# Side-chain replacements in a nanobody against RNA polymerase subunit K

The target was DNA-directed RNA polymerase subunit K from the TACK group.

Target sequence: MVRRAKRRKSKLSEGDLLGPKRLTKYERTRIIAFRAQQIAAGSPLFLKDDEIPEGVTDPVELAELELKLGRIPVKIVRRVLNRQVILDLDELID

Starting nanobody, numbered sequentially: EVQLVESGGGLVQPGGSLRLSCAASRFTLSDYLMYWVRQAPGKGLEWVSEINSIDGSTKYPDSVKGRFTISRDNAKNTLYLQMNSLRPEDTAVYYCAATDVDADIIILFFNDYRGQGTLVTVSS

The predicted pose of the binder on its target:
Amino acid sequence: MVRRAKRRKSKLSEGDLLGPKRLTKYERTRIIAFRAQQIAAGSPLFLKDDEIPEGVTDPVELAELELKLGRIPVKIVRRVLNRQVILDLDELID
Amino acid sequence: EVQLVESGGGLVQPGGSLRLSCAASRFTLSDYLMYWVRQAPGKGLEWVSEINSIDGSTKYPDSVKGRFTISRDNAKNTLYLQMNSLRPEDTAVYYCAATDVDADIIILFFNDYRGQGTLVTVSS
């Protein structure tokens, strides 16, 4: 018998998420790309001043840090057939 | 032209309550994902509530869950944030925002409609 890897108590199954219980590589790449464009265009960061490593100014590096710290207020919309769900990062990061 | 106008901010003592309002003009709130975000002095933006355009469901981060309630009145085209049991760390400029949900990745605050903000100060 193969058991699922570690699972928190959750109201949502993979069927409820219309996909895996993690951010896919595709979703991650799009989030970082979109966020980096916003930062390059002058968007305020979603980081506290003490969370920014000294000397880091590259928008892609900043976007990756924002994502790593879970600070990006992003919605992931998944659509399968006539079903649609709108998910947060905290529903998709183990 | 689309406008969102926040109001209801002010000075309140710890433990107090405030209700923020966000009046929208030239678009219908129920067609959008509506949310509140705040920025404390010297800090980054923090999402604090949202209401789903599709099913009306609400979400909150742990920092405000149980104390803040988002709601909307479609007839008045107005979004509300009821804030109870206020703490000094809730001191911030509060913004309401609206975004379209027709994309598969939506990063809030950018490419959305956003108001000018209303200041909430929680202090004795």
């Amino acid at each position: 018998m193969v058991r699922r890897a570690k699972r928190r108590k959750s109201k949502l199954s993979e069927g409820d998420l219309l996909g895996p219980k993690r951010l896919t590589k595709y979703e991650r790449t799009r989030i970082i790309a979109f966020r980096a464009q916003q930062i390059a265009a002058g968007s305020p960061l979603f980081l506290k001043d003490d969370e920014i490593p000294e000397g880091v100014t590259d928008p892609v590096e900043l976007a990756e840090l924002e994502l790593k710290l879970g600070r990006i207020p992003v919605k992931i919309v998944r659509r399968v057939l006539n079903r649609q769900v709108i998910l947060d990062l905290d529903e998709l990061i183990d | 032209e689309v406008q969102l106008v926040e109001s209801g901010g002010g000075l309140v003592q710890p433990g107090g309550s405030l209700r923020l309002s966000c009046a929208a003009s030239r678009f219908t709130l129920s067609d959008y994902l509506m949310y509140w975000v705040r920025q404390a002095p010297g800090k980054g933006l923090e999402w604090v509530s949202e209401i789903n355009s599709i099913d009306g469901s609400t979400k909150y981060p742990d920092s405000v869950k149980g104390r803040f309630t988002i709601s909307r009145d479609n007839a008045k085209n107005t979004l509300y944030l009821q804030m109870n049991s206020l703490r000094p760390e809730d001191t911030a400029v509060y913004y309401c925002a609206a975004t379209d949900v027709d994309a598969d990745i939506i990063i809030l605050f950018f490419n959305d409609y956003r108001g000018q903000g209303t200041l909430v100060t929680v202090s004795s």

Binding was never measured, so every structure and effect here came from a structure prediction model.

## Step 1: I106→L

With the starting sequence as the baseline, I106→L lowered predicted affinity. In the binder's CDR3, I106 had made a backbone-to-backbone hydrogen bond with K75 on a target strand. With leucine, the nanobody could not be placed reliably. Isoleucine's β-branching favors an extended backbone, which may have supported that pairing.

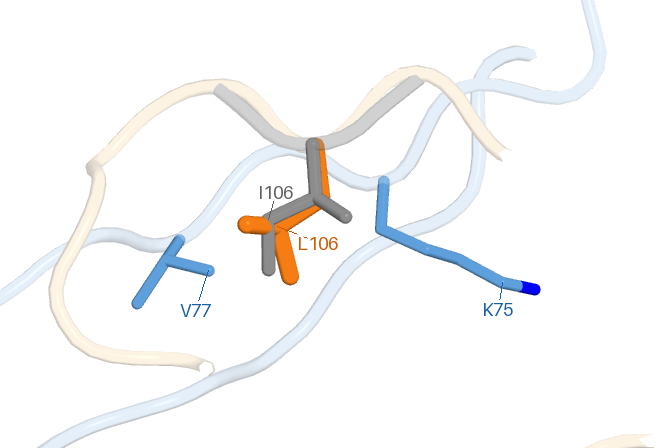
I106→L beside target K75 and V77, with the old side chain gray, the new one orange and target residues blue. Each close-up shows one of several predicted models, with close polar atoms joined by dashes; a bond that most other predictions lack is treated as absent in the text.

## Step 2: L108→M

L108→M was predicted to make the binder less potent than the parent sequence. L108 in CDR3 had paired its backbone with target P73 and rested against P73 and K75. Methionine gave no dependable complex, suggesting that leucine's shape mattered as well as its hydrophobicity.

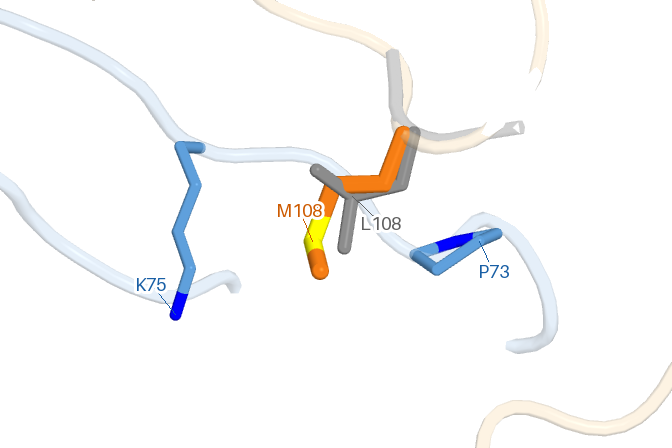
L108→M next to target P73 and K75.

## Step 3: D102→S

With D102→S, modelled affinity rose above that of the parent sequence. The CDR3 aspartate had only grazed target R79, whereas S102 formed a hydrogen bond to it through the backbone. A small neutral residue may have let the loop settle closer. S102 was carried forward.

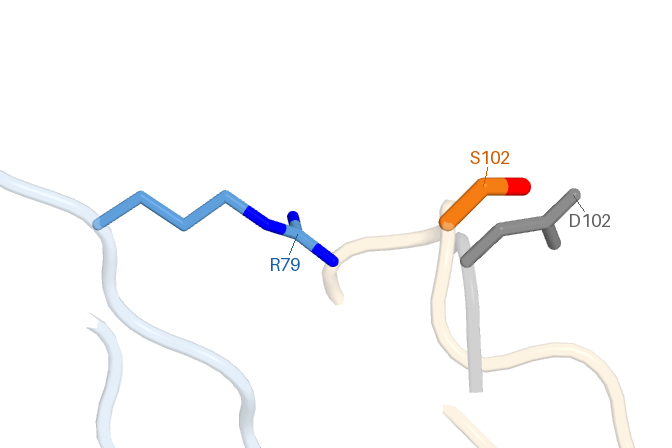
D102→S alongside target R79.

## Step 4: A103→D

Benchmarked against the updated parent sequence, A103→D ranked higher for predicted binding. A103 in CDR3 had made a backbone hydrogen bond to target R79. Aspartate instead reached a target helix, forming a salt bridge with R30 and leaning on F34. The charge pairing probably helped, and D103 was kept.

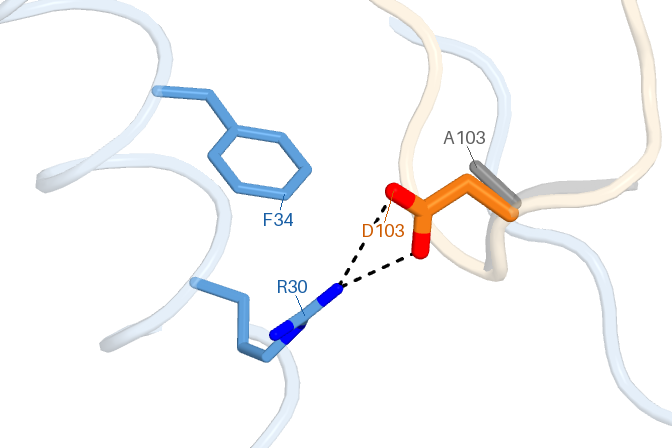
A103→D with target R30 and F34.

## Step 5: I105→M

Against the parent sequence, now carrying D102→S/A103→D, I105→M sharply lowered computed affinity. I105 in CDR3 had nestled between target helix residues E27, I31 and F34 and strand residue I76. No reliable binding mode remained, perhaps because the longer, more flexible methionine fitted that space poorly.

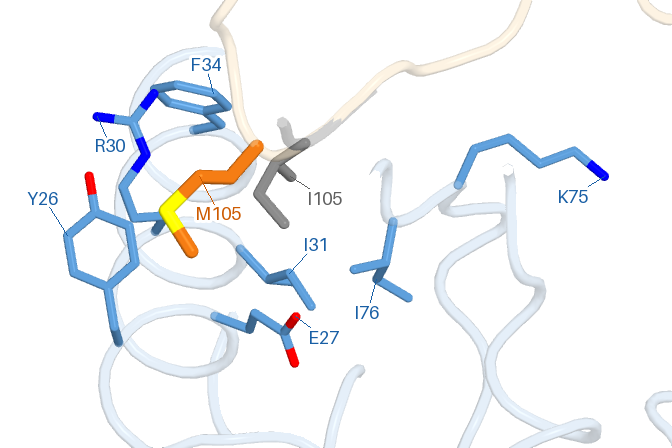
I105→M laid onto the parent's pose, among target residues including E27, I31, F34 and I76.

## Step 6: L33→N

L33→N was predicted to leave the binder far less potent than the parent sequence. This CDR1 leucine had lain against target K75, and the asparagine variant could not be positioned with confidence. Lysine has a long hydrocarbon stem, which leucine probably covered better than a polar amide could.

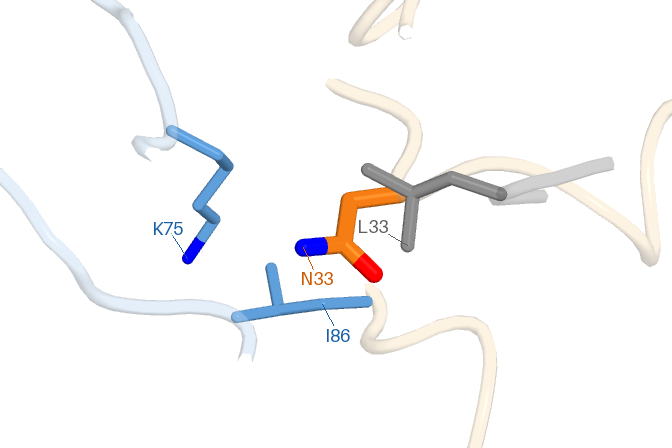
L33→N near target K75 and I86.

## Step 7: D103→L

Next came D103→L, and expected affinity fell far below that of the parent sequence. The salt bridge to target R30 and the contact with F34 gave way to a backbone hydrogen bond to R79, as seen with alanine. That pointed to the negative charge as the useful feature.

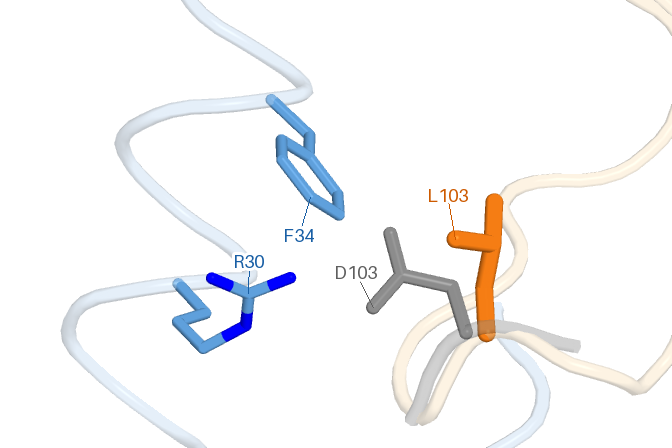
D103→L beside target R30 and F34.

## Step 8: D104→G

Compared with the parent sequence, D104→G ranked lower for predicted binding. Glycine preserved this CDR3 position's backbone pairing with target V77 but lost its salt bridge to R30. The missing charge was the likely cost, possibly along with a floppier loop.

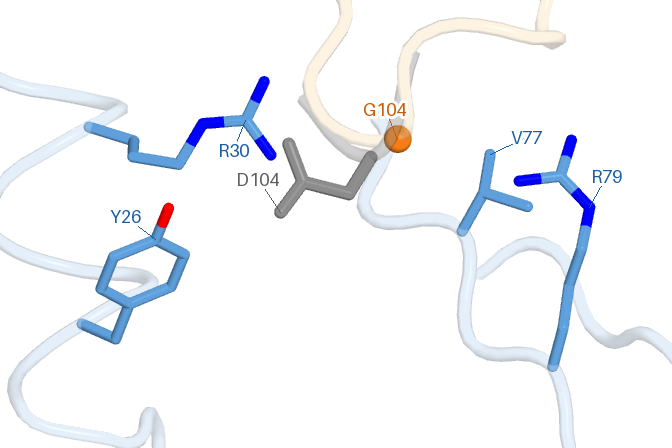
D104→G with target Y26, R30, V77 and R79.

## Step 9: L108→R

With the parent sequence as the baseline, L108→R greatly reduced modelled affinity. Arginine retained the backbone bond to target P73 and still lay against P73 and K75, so the contacts did not explain the drop. A long, positively charged side chain may have been a poor neighbor for that lysine.

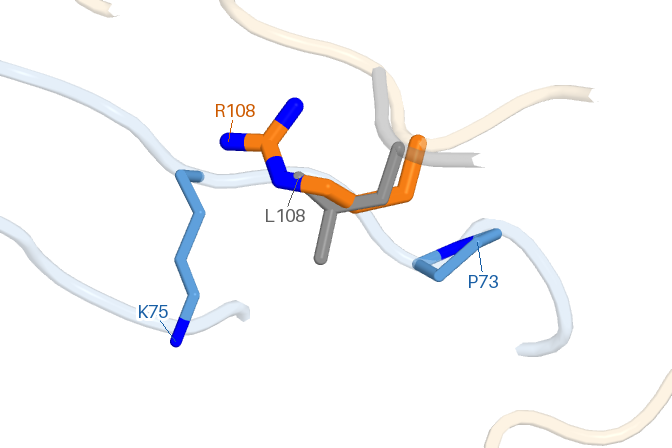
L108→R alongside target P73 and K75.

## Step 10: D103→I

In the prediction, D103→I rendered the binder much less potent than the parent sequence. Aspartate had engaged target R30 and F34, while isoleucine yielded no trustworthy complex. As with leucine, hydrophobic bulk apparently could not stand in for the salt bridge.

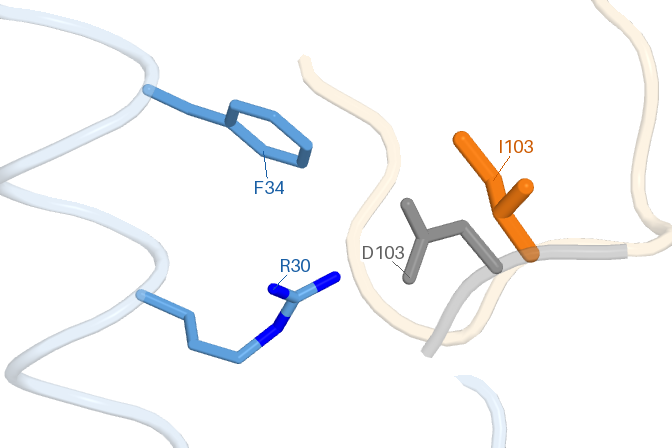
D103→I near target R30 and F34.

## Step 11: N52→P

For N52→P, computed affinity was lower than for the parent sequence. Both residues at this CDR2 position merely brushed target I86, but elsewhere binder F110 lost contact with target P44. The local contacts offered no explanation, though proline might have shifted how the nanobody sat.

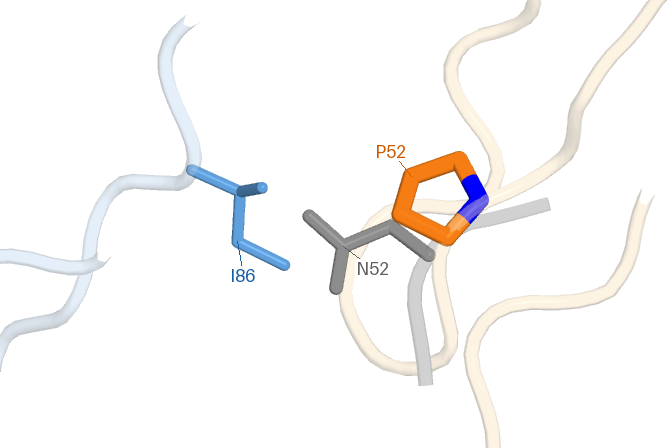
N52→P next to target I86.

## Step 12: D104→I

Set against the parent sequence, D104→I ranked far lower for predicted binding. D104 had supplied a salt bridge to target R30 and a backbone bond to V77, and the isoleucine variant had no convincing placement. It removed the charge as glycine had, and its bulk may have added crowding.

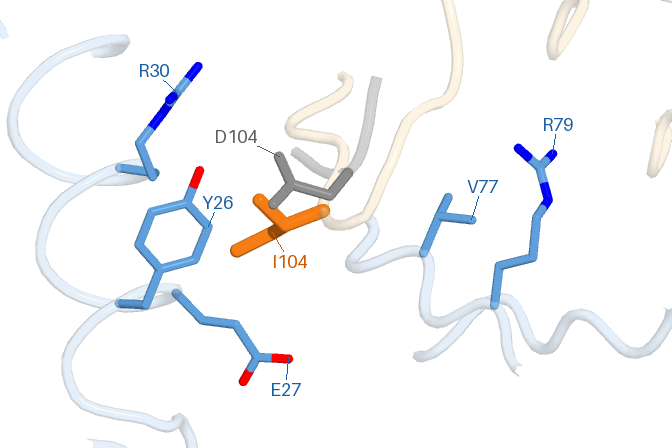
D104→I among target Y26, E27, R30, V77 and R79.

## Step 13: I105→L

Relative to the parent sequence, I105→L cut expected affinity steeply. Isoleucine had fitted against target E27, I31, F34 and I76, but its isomer left the binding mode uncertain. Together with the methionine result, this suggested a need for isoleucine's particular branching.

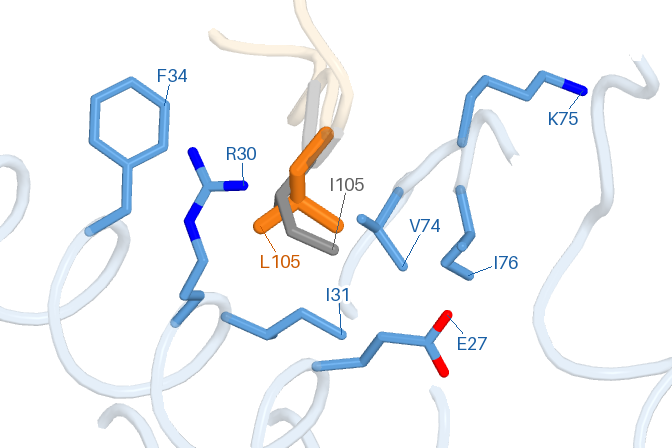
I105→L with target residues including E27, I31, F34 and I76.

## Step 14: F109→S

F109→S was modelled as making the binder far less potent than the parent sequence. The CDR3 phenylalanine had sat against target loop residues F46 and P73, and serine produced no reliable arrangement. A small polar group presumably could not cover those two nonpolar rings.

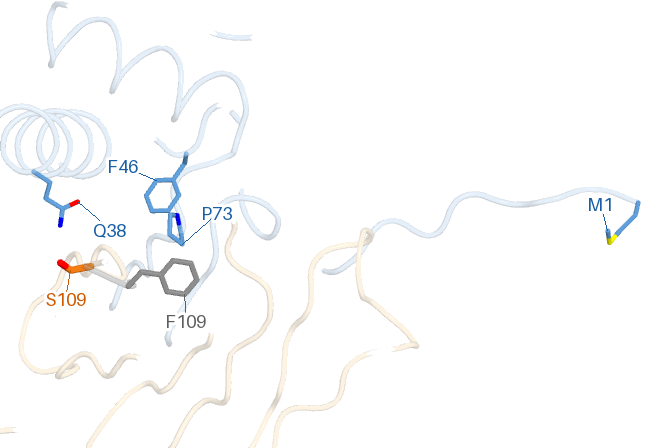
F109→S near target M1, Q38, F46 and P73.

## Step 15: S53→P

With S53→P, predicted affinity was raised relative to the parent sequence. S53 in CDR2 had made no consistent target contact. Proline settled against target I86, as did the neighboring binder residue I54. The ring probably added nonpolar surface while steadying the loop. P53 joined the parent sequence.

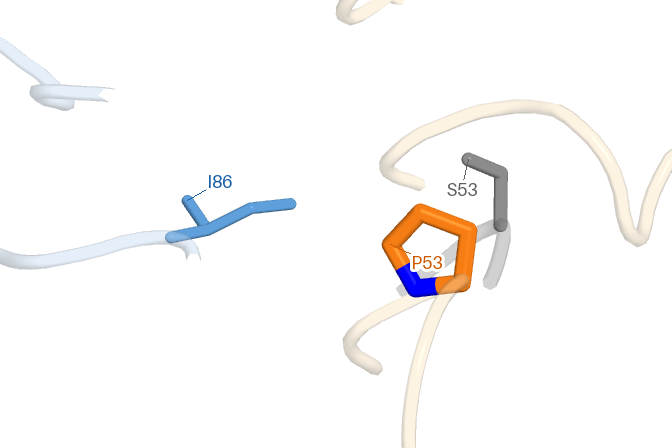
S53→P beside target I86.

## Step 16: N52→Y

Benchmarked against this new parent sequence, N52→Y ranked lower for computed binding. Asparagine had skimmed target I86, and tyrosine made only glancing contact with K75, I86 and D88. Meanwhile, binder P53 and I54 lost their packing against target I86, and I54 also came away from Q84. The large ring may have displaced CDR2.

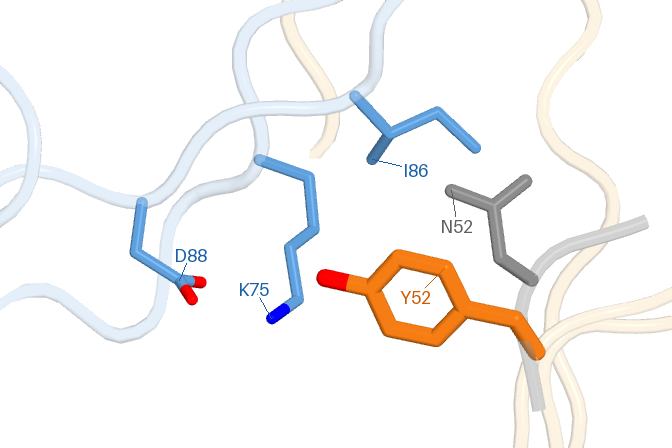
N52→Y with target K75, I86 and D88.

## Step 17: E50→Y

Taking the parent sequence as the baseline, E50→Y lowered predicted affinity by a wide margin. E50 in CDR2 had formed a salt bridge with target K75 while lying near the similarly charged D88. Tyrosine simply rested on K75. Elsewhere, binder I106 gained contact with target V77, binder K59 was no longer close to K75, and binder F109 lost target M1. Losing the salt bridge probably outweighed any relief from like-charge repulsion.

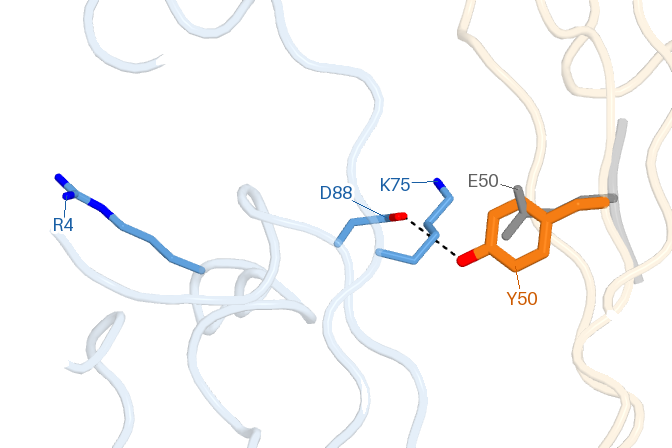
E50→Y near target R4, K75 and D88.

## The top-ranked sequence

The best variant carried S53→P/D102→S/A103→D. It ranked far above the start for predicted binding, and its interface was modelled with moderate confidence.

Final sequence: EVQLVESGGGLVQPGGSLRLSCAASRFTLSDYLMYWVRQAPGKGLEWVSEINPIDGSTKYPDSVKGRFTISRDNAKNTLYLQMNSLRPEDTAVYYCAATDVSDDIIILFFNDYRGQGTLVTVSS

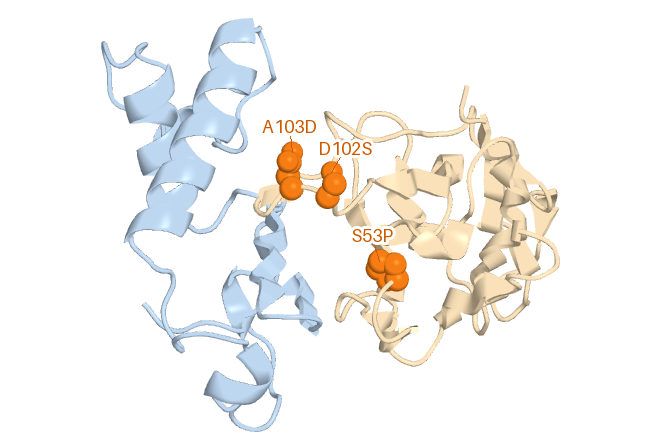
The whole final complex, with the target pale blue, the binder pale orange and the S53→P/D102→S/A103→D side chains as orange spheres.

## What the predictions favored

The predictions favored a CDR3 running alongside the target's strand, with binder D104, I106 and L108 pairing backbones with target V77, K75 and P73, respectively. Shape appeared to matter here: isoleucine was preferred at binder positions 105 and 106, leucine at 108 and phenylalanine at 109. Binder I107 and F110 added further packing but were never varied.

Acidic side chains were favored facing the target's basic residues, with binder E50 at K75 and D104 at R30. Aspartate was also the best residue tried at binder position 103, although its salt bridge to R30 was not among the final model's contacts. Serine at 102, bonded through its backbone to target R79, beat aspartate, so a nearby arginine did not always call for an acid.

In the other loops, the models favored nonpolar cover from binder L33 on target K75 and from P53 and I54 on target I86. They disfavored proline or tyrosine at binder position 52, polar replacements for L33, L108 or F109, loss of the acids at 50, 103 or 104, and even conservative hydrophobic swaps at 105, 106 and 108.